Our target is an addiction module antidote protein of the HigA family, from Verrucomicrobiales, and the sequence may cover just one of its domains. Proteins of this family are the antitoxins of bacterial toxin–antitoxin pairs.

Here is the target: MNSKSTAIPRDPLKIPKPVSNPAAAVIRDTLEHQGISQVAAAKAMNISTAQLSDIIRQRKGVSAAIAIRFQFCFGVPADFLVRLQAQHDFQKALHAKGPDIRLEVTSLVAEA

And here is our starting nanobody: EVQLVESGGGLVQAGGSLRLSCVASGISIDDSYLAWYRQPPGNERDWVATIYRRFTFYADSVKGRFTVSRDNAKNTLYLQMNSLEPEDTATYYCWDITNNIWGQGTLVTVSS

Predicted starting complex, target first:
Amino acid sequence: MNSKSTAIPRDPLKIPKPVSNPAAAVIRDTLEHQGISQVAAAKAMNISTAQLSDIIRQRKGVSAAIAIRFQFCFGVPADFLVRLQAQHDFQKALHAKGPDIRLEVTSLVAEA
Amino acid sequence: EVQLVESGGGLVQAGGSLRLSCVASGISIDDSYLAWYRQPPGNERDWVATIYRRFTFYADSVKGRFTVSRDNAKNTLYLQMNSLEPEDTATYYCWDITNNIWGQGTLVTVSS
């Protein structure tokens, strides 16, 4: 879906609850704590401002390459970001596809 | 044996407060990346808060109402939850991201 805001009032029953991506939140809040604009951060990371904005707005995930760039620029451990992103992706997939997949697959393991 | 054990959940009225604890045994949480997640009824786990050293990060839905902290001497992670809303009803899990260990969860029910 679209932009930061809309001029049209939203029907609360039709707008899904925001899904928070902790990797994006860490990036956003780190820049805020250090007083660094997205433009300056993107330049330091050698990525486009649009790419950084998409990550912070949760339109794109945090790739390993982005996490490494962020670590070198701002000191946040890249494996921290990657693990946060991976858990986020897993939970989204479970929500979106888990029930259907459960009905489609056959377990070949004994219950533990 | 390595485990995380959450406690402090219960039934509380909207507007109320609860403090959750997550006690680690068999490992130290010193220098660990730590998080709280929650699983609302019928949904998958959603991120709530993350702590790394002195830095804390929160999902937008809980920012300003919840506070994550830890006491390394007690090997314990805390979540102080204030101004609780019915939408906060969930099983809350702690996650030691560094060691990839989850607790069993503690149920929080917020009535209107």
């Amino acid at each position: 879906m679209n932009s930061k805001s809309t001029a049209i009032p939203r029907d609360p029953l039709k707008i899904p609850k925001p899904v928070s991506n902790p990797a994006a939140a860490v990036i956003r809040d780190t820049l805020e704590h250090q007083g660094i604009s997205q433009v300056a951060a993107a330049k330091a990371m050698n990525i486009s401002t649009a790419q950084l904005s998409d990550i912070i707005r949760q339109r794109k995930g945090v790739s390993a390459a982005i996490a490494i760039r962020f670590q070198f620029c701002f000191g946040v451990p890249a494996d921290f970001l990657v693990r946060l992103q991976a858990q986020h992706d897993f939970q989204k997939a479970l929500h979106a596809k888990g029930p259907d997949i459960r009905l489609e697959v056959t377990s070949l393991v004994a219950e533990a | 044996e390595v485990q995380l054990v959450e406690s402090g959940g219960g039934l509380v009225q909207a507007g109320g407060s609860l403090r959750l604890s997550c006690v680690a045994s068999g490992i130290s949480i010193d220098d660990s990346y730590l998080a709280w997640y929650r699983q609302p009824p019928g949904n998958e786990r959603d991120w709530v808060a993350t702590i790394y050293r002195r830095f804390t990060f929160y999902a937008d839905s809980v920012k300003g109402r919840f506070t994550v902290s830890r006491d390394n001497a007690k090997n314990t992670l805390y979540l102080q939850m204030n101004s609780l809303e019915p939408e906060d009803t969930a099983t809350y899990y702690c996650w030691d991201i560094t060691n990839n260990i989850w607790g069993q969860g503690t149920l929080v029910t917020v009535s209107s």

The site is mostly helical. One stretch of the target runs from a loop at P18 into a helix carrying P22, V26, R28, D29 and H33. Another runs from P77 along a helix bearing D79, F80, R83, Q87, Q91 and H95. The nanobody meets them with both its CDR loops and its framework, and we number each chain sequentially, without an antibody scheme.

Nothing here has been assayed: the structures and all effects on binding are a model's predictions. At each step, a script mutates the running best, and we compare the variant with it.

## Step 1: S28→I + S32→Y

We begin with two CDR1 serines, neither in steady contact with the target. Status of S28→I + S32→Y: predicted affinity diminishes versus the running best, our starting design. The larger side chains find no lasting contact either, so the interface doesn't explain the loss. We keep both serines.

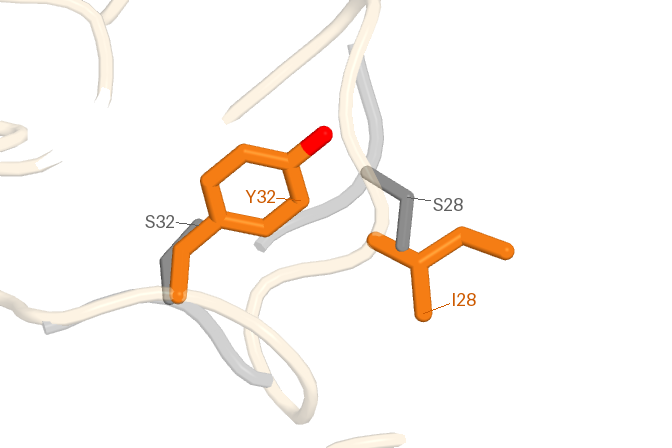
S28→I + S32→Y, with the old binder overlaid on the new pose, old side chains gray, new ones orange, and no target residue (blue in these close-ups) near enough to draw. The close-ups each come from a single predicted structure, whose polar contacts are dashed; the text follows the consensus of the predictions, so the two can differ.

## Step 2: Y58→F + I97→A

In CDR2, Y58 grazes the target's A25 and R28. In CDR3, I97 rests against the target's R83 and hydrogen-bonds to it through the backbone. The variant's predicted engagement with the target fades sharply. No reliable pose emerges, and we drop the pair. Trimming the isoleucine may remove useful packing, but we can't separate that from losing the tyrosine hydroxyl.

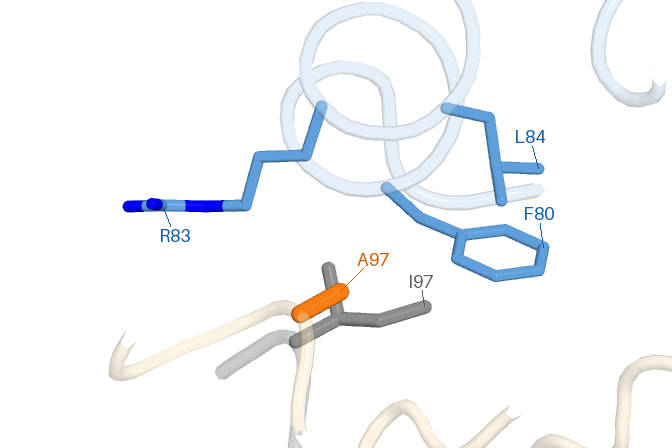
I97→A beside the target's F80, R83 and L84.

## Step 3: T50→N

T50, in CDR2, sits against the target's F80. Per the run, T50→N appears to compromise predicted binding severely. The model can't place this variant with confidence. Asparagine trades threonine's branch and methyl group for a polar amide, probably a poor neighbor for a phenyl ring. T50 stays.

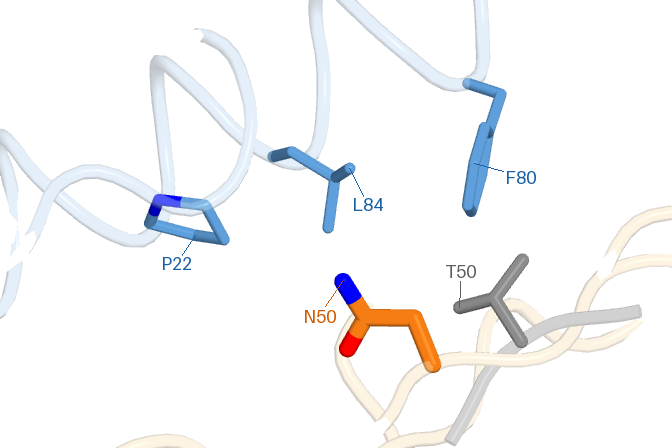
T50→N with the target's P22, F80 and L84.

## Step 4: F55→R

F55, also in CDR2, has no consistent partner on the target. Status of F55→R: computed affinity improves over the running best. The arginine lies against the target's H33, and an unfavorable approach between framework R38 and the target's K17 disappears. A long, flexible side chain plausibly reaches an edge of the site that the ring could not use. We carry R55 forward.

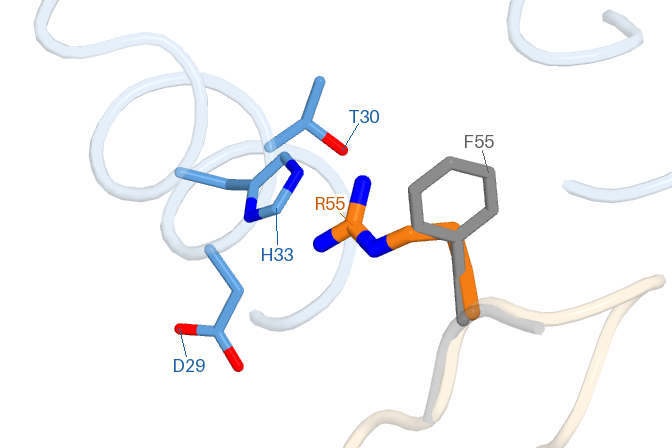
F55→R near the target's D29, T30 and H33.

## Step 5: T98→I

T98, in CDR3, hydrogen-bonds through its backbone to the target's R83. The T98→I variant's engagement with the target likely fades, the model says. That bond survives, and the binder's Y52 gains one to the backbone of target G75. But the binder's Y33 loses hold of D79, and I97 loses its bond to R83. A greasy side chain may sit badly by these charged target residues, so we leave it behind.

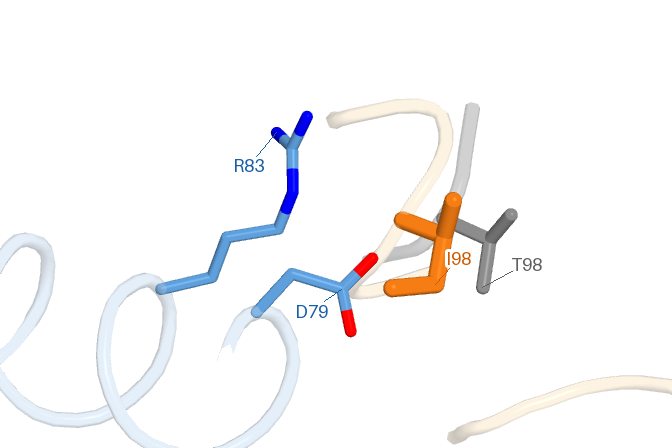
T98→I beside the target's D79 and R83.

## Step 6: Y33→R

Y33, in CDR1, touches the target's P77, D79 and F80, with a hydrogen bond to D79. Per the run, Y33→R appears to boost predicted binding. Arginine still covers P77 and F80, and now forms a salt bridge with D79. Framework E44 and W47 pick up contacts with the target's Q91 and N21, while I97 loses its bond to R83. The likely advantage is a charged tip for the aspartate on a stem that still packs. R33 joins the running best.

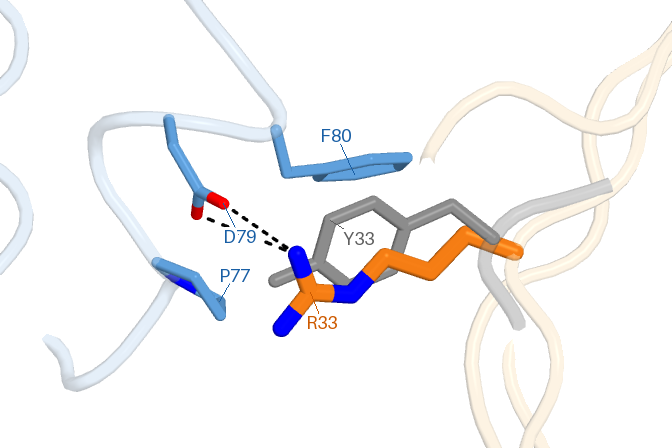
Y33→R with the target's P77, D79 and F80.

## Step 7: Y52→M

The ring of Y52, in CDR2, leans on the target's P77 and F80. Status of Y52→M: predicted affinity falls far below the running best. We get no trustworthy pose. Methionine is hydrophobic, but proline and phenylalanine both pair well with a flat aromatic face, which may be what is missing. We keep Y52.

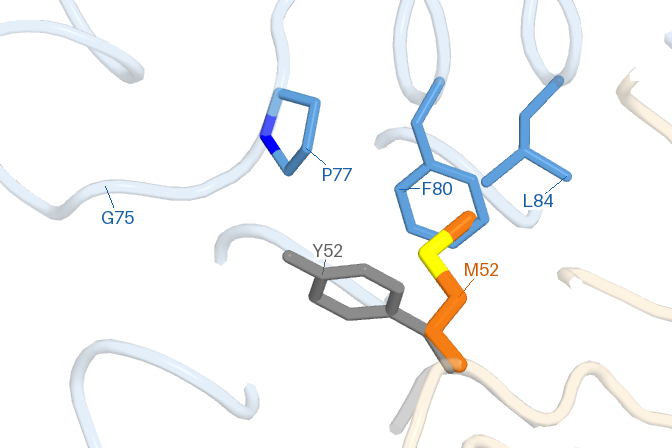
Y52→M, overlaid on the earlier pose, with the target's G75, P77, F80 and L84.

## Step 8: F57→M

F57, further along CDR2, lies across the target's V26 and D29. The F57→M variant's modelled engagement with the target weakens greatly. Again the placement is uncertain. A broad, rigid ring probably covers this helix in a way a flexible chain cannot, and F57 remains.

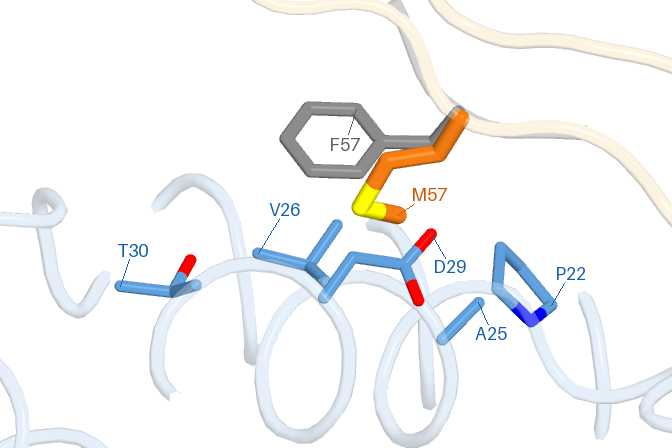
F57→M, overlaid on the earlier pose, with the target's P22, A25, V26, D29 and T30.

## Step 9: S28→I

We return to the binder's S28, still without a steady contact, and mutate it alone. Per the run, S28→I appears neutral for predicted binding. Isoleucine finds no regular partner either, and we don't adopt it. This points to S32→Y, or the combination, as the trouble in step 1, though the background has changed since then.

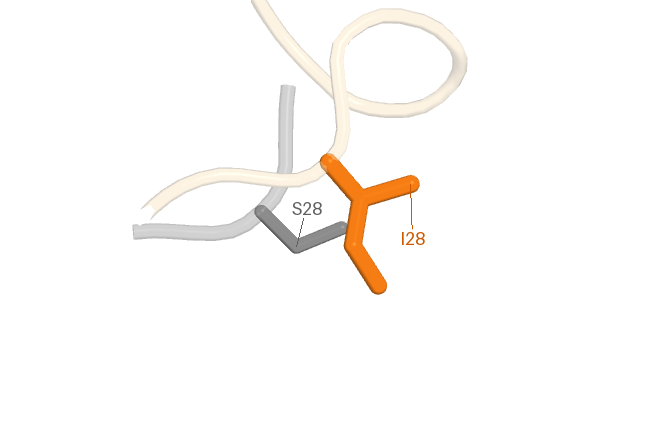
S28→I, with no target residue near enough to draw.

## Step 10: R33→H

The binder's R33 bridges to D79 and lies against P77 and F80. Status of R33→H: expected affinity drops steeply versus the running best. Histidine keeps only the F80 contact, and the return of I97's bond to R83 doesn't compensate. Shorter and mostly uncharged, it seems unable to serve D79. Arginine stays.

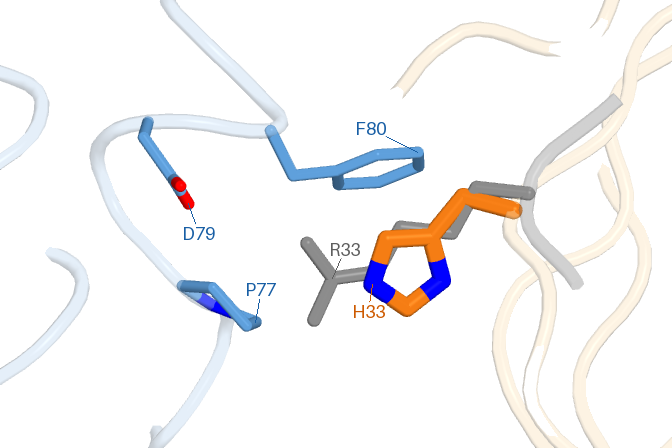
R33→H with the target's P77, D79 and F80.

## Step 11: R33→K + A59→K

Now R33, the partner of D79, P77 and F80, changes together with CDR2's A59, which just brushes the target's V19. The variant's predicted engagement with the target falls away badly. There is no dependable pose, and neither lysine is kept. A positive charge at 33 may not be enough without arginine's flat, hydrogen-bonding tip, or lysine may crowd position 59; this pair can't tell us which.

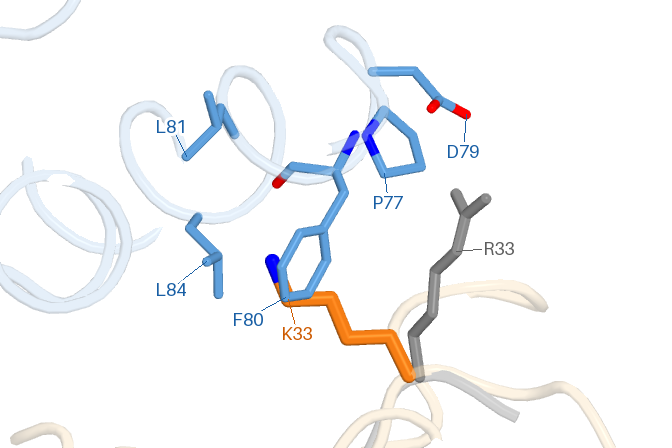
R33→K, overlaid on the earlier pose, with the target's P77, D79, F80, L81 and L84.

## Step 12: T50→V

Back to the binder's T50, against the target's F80. Per the run, T50→V appears to leave predicted binding about the same. Valine touches both F80 and L84, while framework W47 exchanges its N21 contact for a hydrogen bond to the target's S20. Taken with asparagine, this suggests that a compact, branched shape matters and the hydroxyl is dispensable. With no clear gain, we keep threonine.

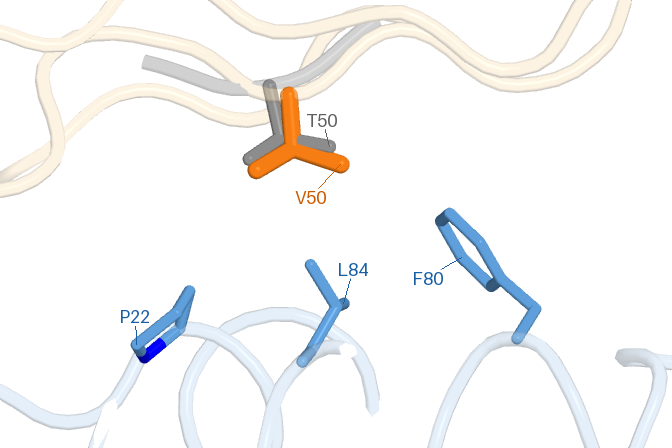
T50→V with the target's P22, F80 and L84.

## Step 13: T98→D + N100→D

Both positions are in CDR3: T98 has its backbone bond to the target's R83, and N100 has no stable contact. Status of T98→D + N100→D: predicted affinity rises above the running best. D98 forms a salt bridge with R83, while D100 only skims the target's Q87.

There are costs. D98 sits near the target's acidic D79, and the binder's R33 is now near the basic R83 and off P77. Framework E44 loses its contact with Q91, and R45 its backbone bond there. The new bridge plausibly outweighs all this, although neither mutation is tested alone. Both go forward.

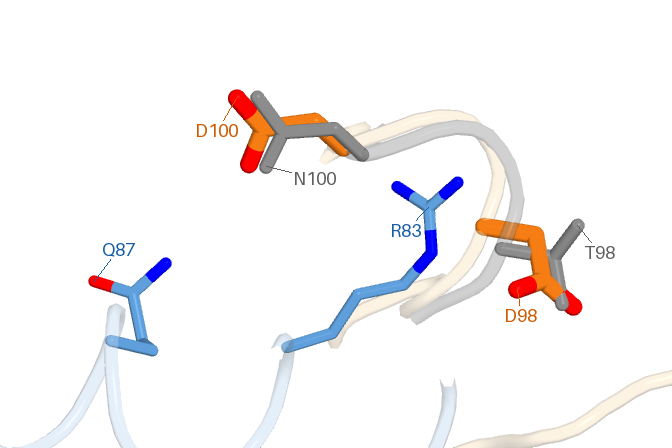
T98→D + N100→D with the target's R83 and Q87.

## Step 14: R33→V + A59→L

The binder's R33 now bridges to D79, touches F80 and lies near the like-charged R83, while A59 grazes V19. The variant's computed engagement with the target fades heavily. Valine keeps only F80, leucine skims the target's S20, and the pose shifts. In the framework, E44 loses a salt bridge with K92, R45 leaves Q91 and W47 leaves S20. Losing the D79 bridge is a likely contributor, but added bulk at 59 could matter too. We discard both.

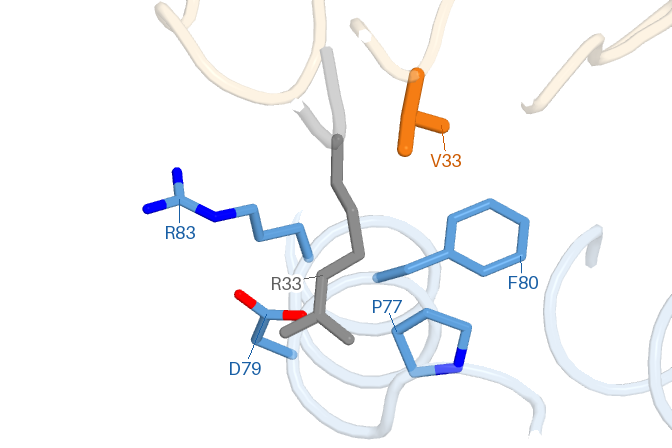
R33→V with the target's P77, D79, F80 and R83.

## Step 15: R33→Y

Here the original tyrosine replaces R33, which contacts the target's D79 and F80. Per the run, R33→Y appears to cut predicted binding drastically. Tyrosine touches F80 but doesn't recover its old hydrogen bond to D79. E44's bridge to K92 goes too, although R45 regains its bond to Q91 and D98 no longer crowds D79. So the same residue can behave differently in a new background, and D79 again seems to need a partner. We keep R33.

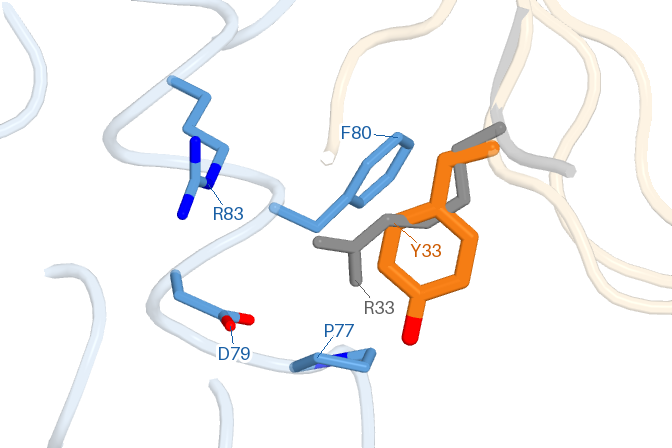
R33→Y with the target's P77, D79, F80 and R83.

## Step 16: R33→T

This time a small polar residue replaces R33, between the target's D79 and F80. Status of R33→T: modelled affinity is greatly diminished versus the running best. No convincing pose is found. Threonine presumably lacks both the reach and the charge to engage D79, and we don't take it.

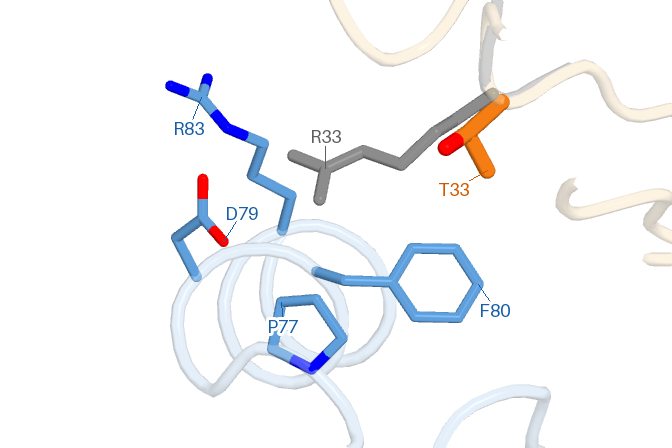
R33→T, overlaid on the earlier pose, with the target's P77, D79, F80 and R83.

## What the target wants

Our best design overall comes from step 13 and carries Y33→R + F55→R + T98→D + N100→D. Its interface is modelled with confidence, and it is predicted to bind far better than the start.

Here is its sequence: EVQLVESGGGLVQAGGSLRLSCVASGISIDDSRLAWYRQPPGNERDWVATIYRRRTFYADSVKGRFTVSRDNAKNTLYLQMNSLEPEDTATYYCWDIDNDIWGQGTLVTVSS

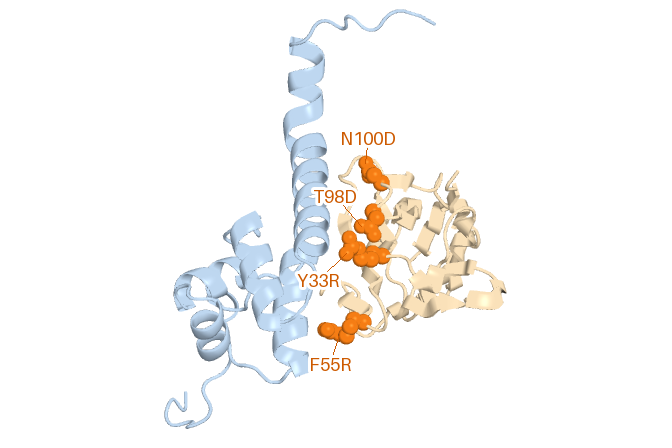
The final complex, with the target pale blue, the binder pale orange and the side chains that differ from the start as orange spheres.

The predictions favor a nonpolar center with matched charges around it. The target's F80 is that center, surrounded by the binder's R33, T50, Y52 and I97. Position 50 prefers a small branched residue, threonine or valine, and positions 52 and 57 prefer their aromatic rings, with F57 covering the target's V26 and D29.

Among the charges, the best-supported choice is arginine at binder position 33, facing D79. Arginine at 55 is favored beside H33, as is aspartate at 98 facing R83, at least in company with D100.

The framework supplies much of the rest. W47 lies along the target's S20 to A25, D60 holds the V19 backbone and pairs with R28, K63 pairs with D29, and E44 with K92. Y37 and W102 meet Q87, along with CDR3's W95. None of these is mutated here, so their value is inferred from contacts alone.

The predictions argue against methionine in place of either ring, asparagine at 50, isoleucine at 98, and every replacement tried for R33. Shrinking I97 and enlarging S32 or A59 also deserve caution, though each is seen only alongside another mutation.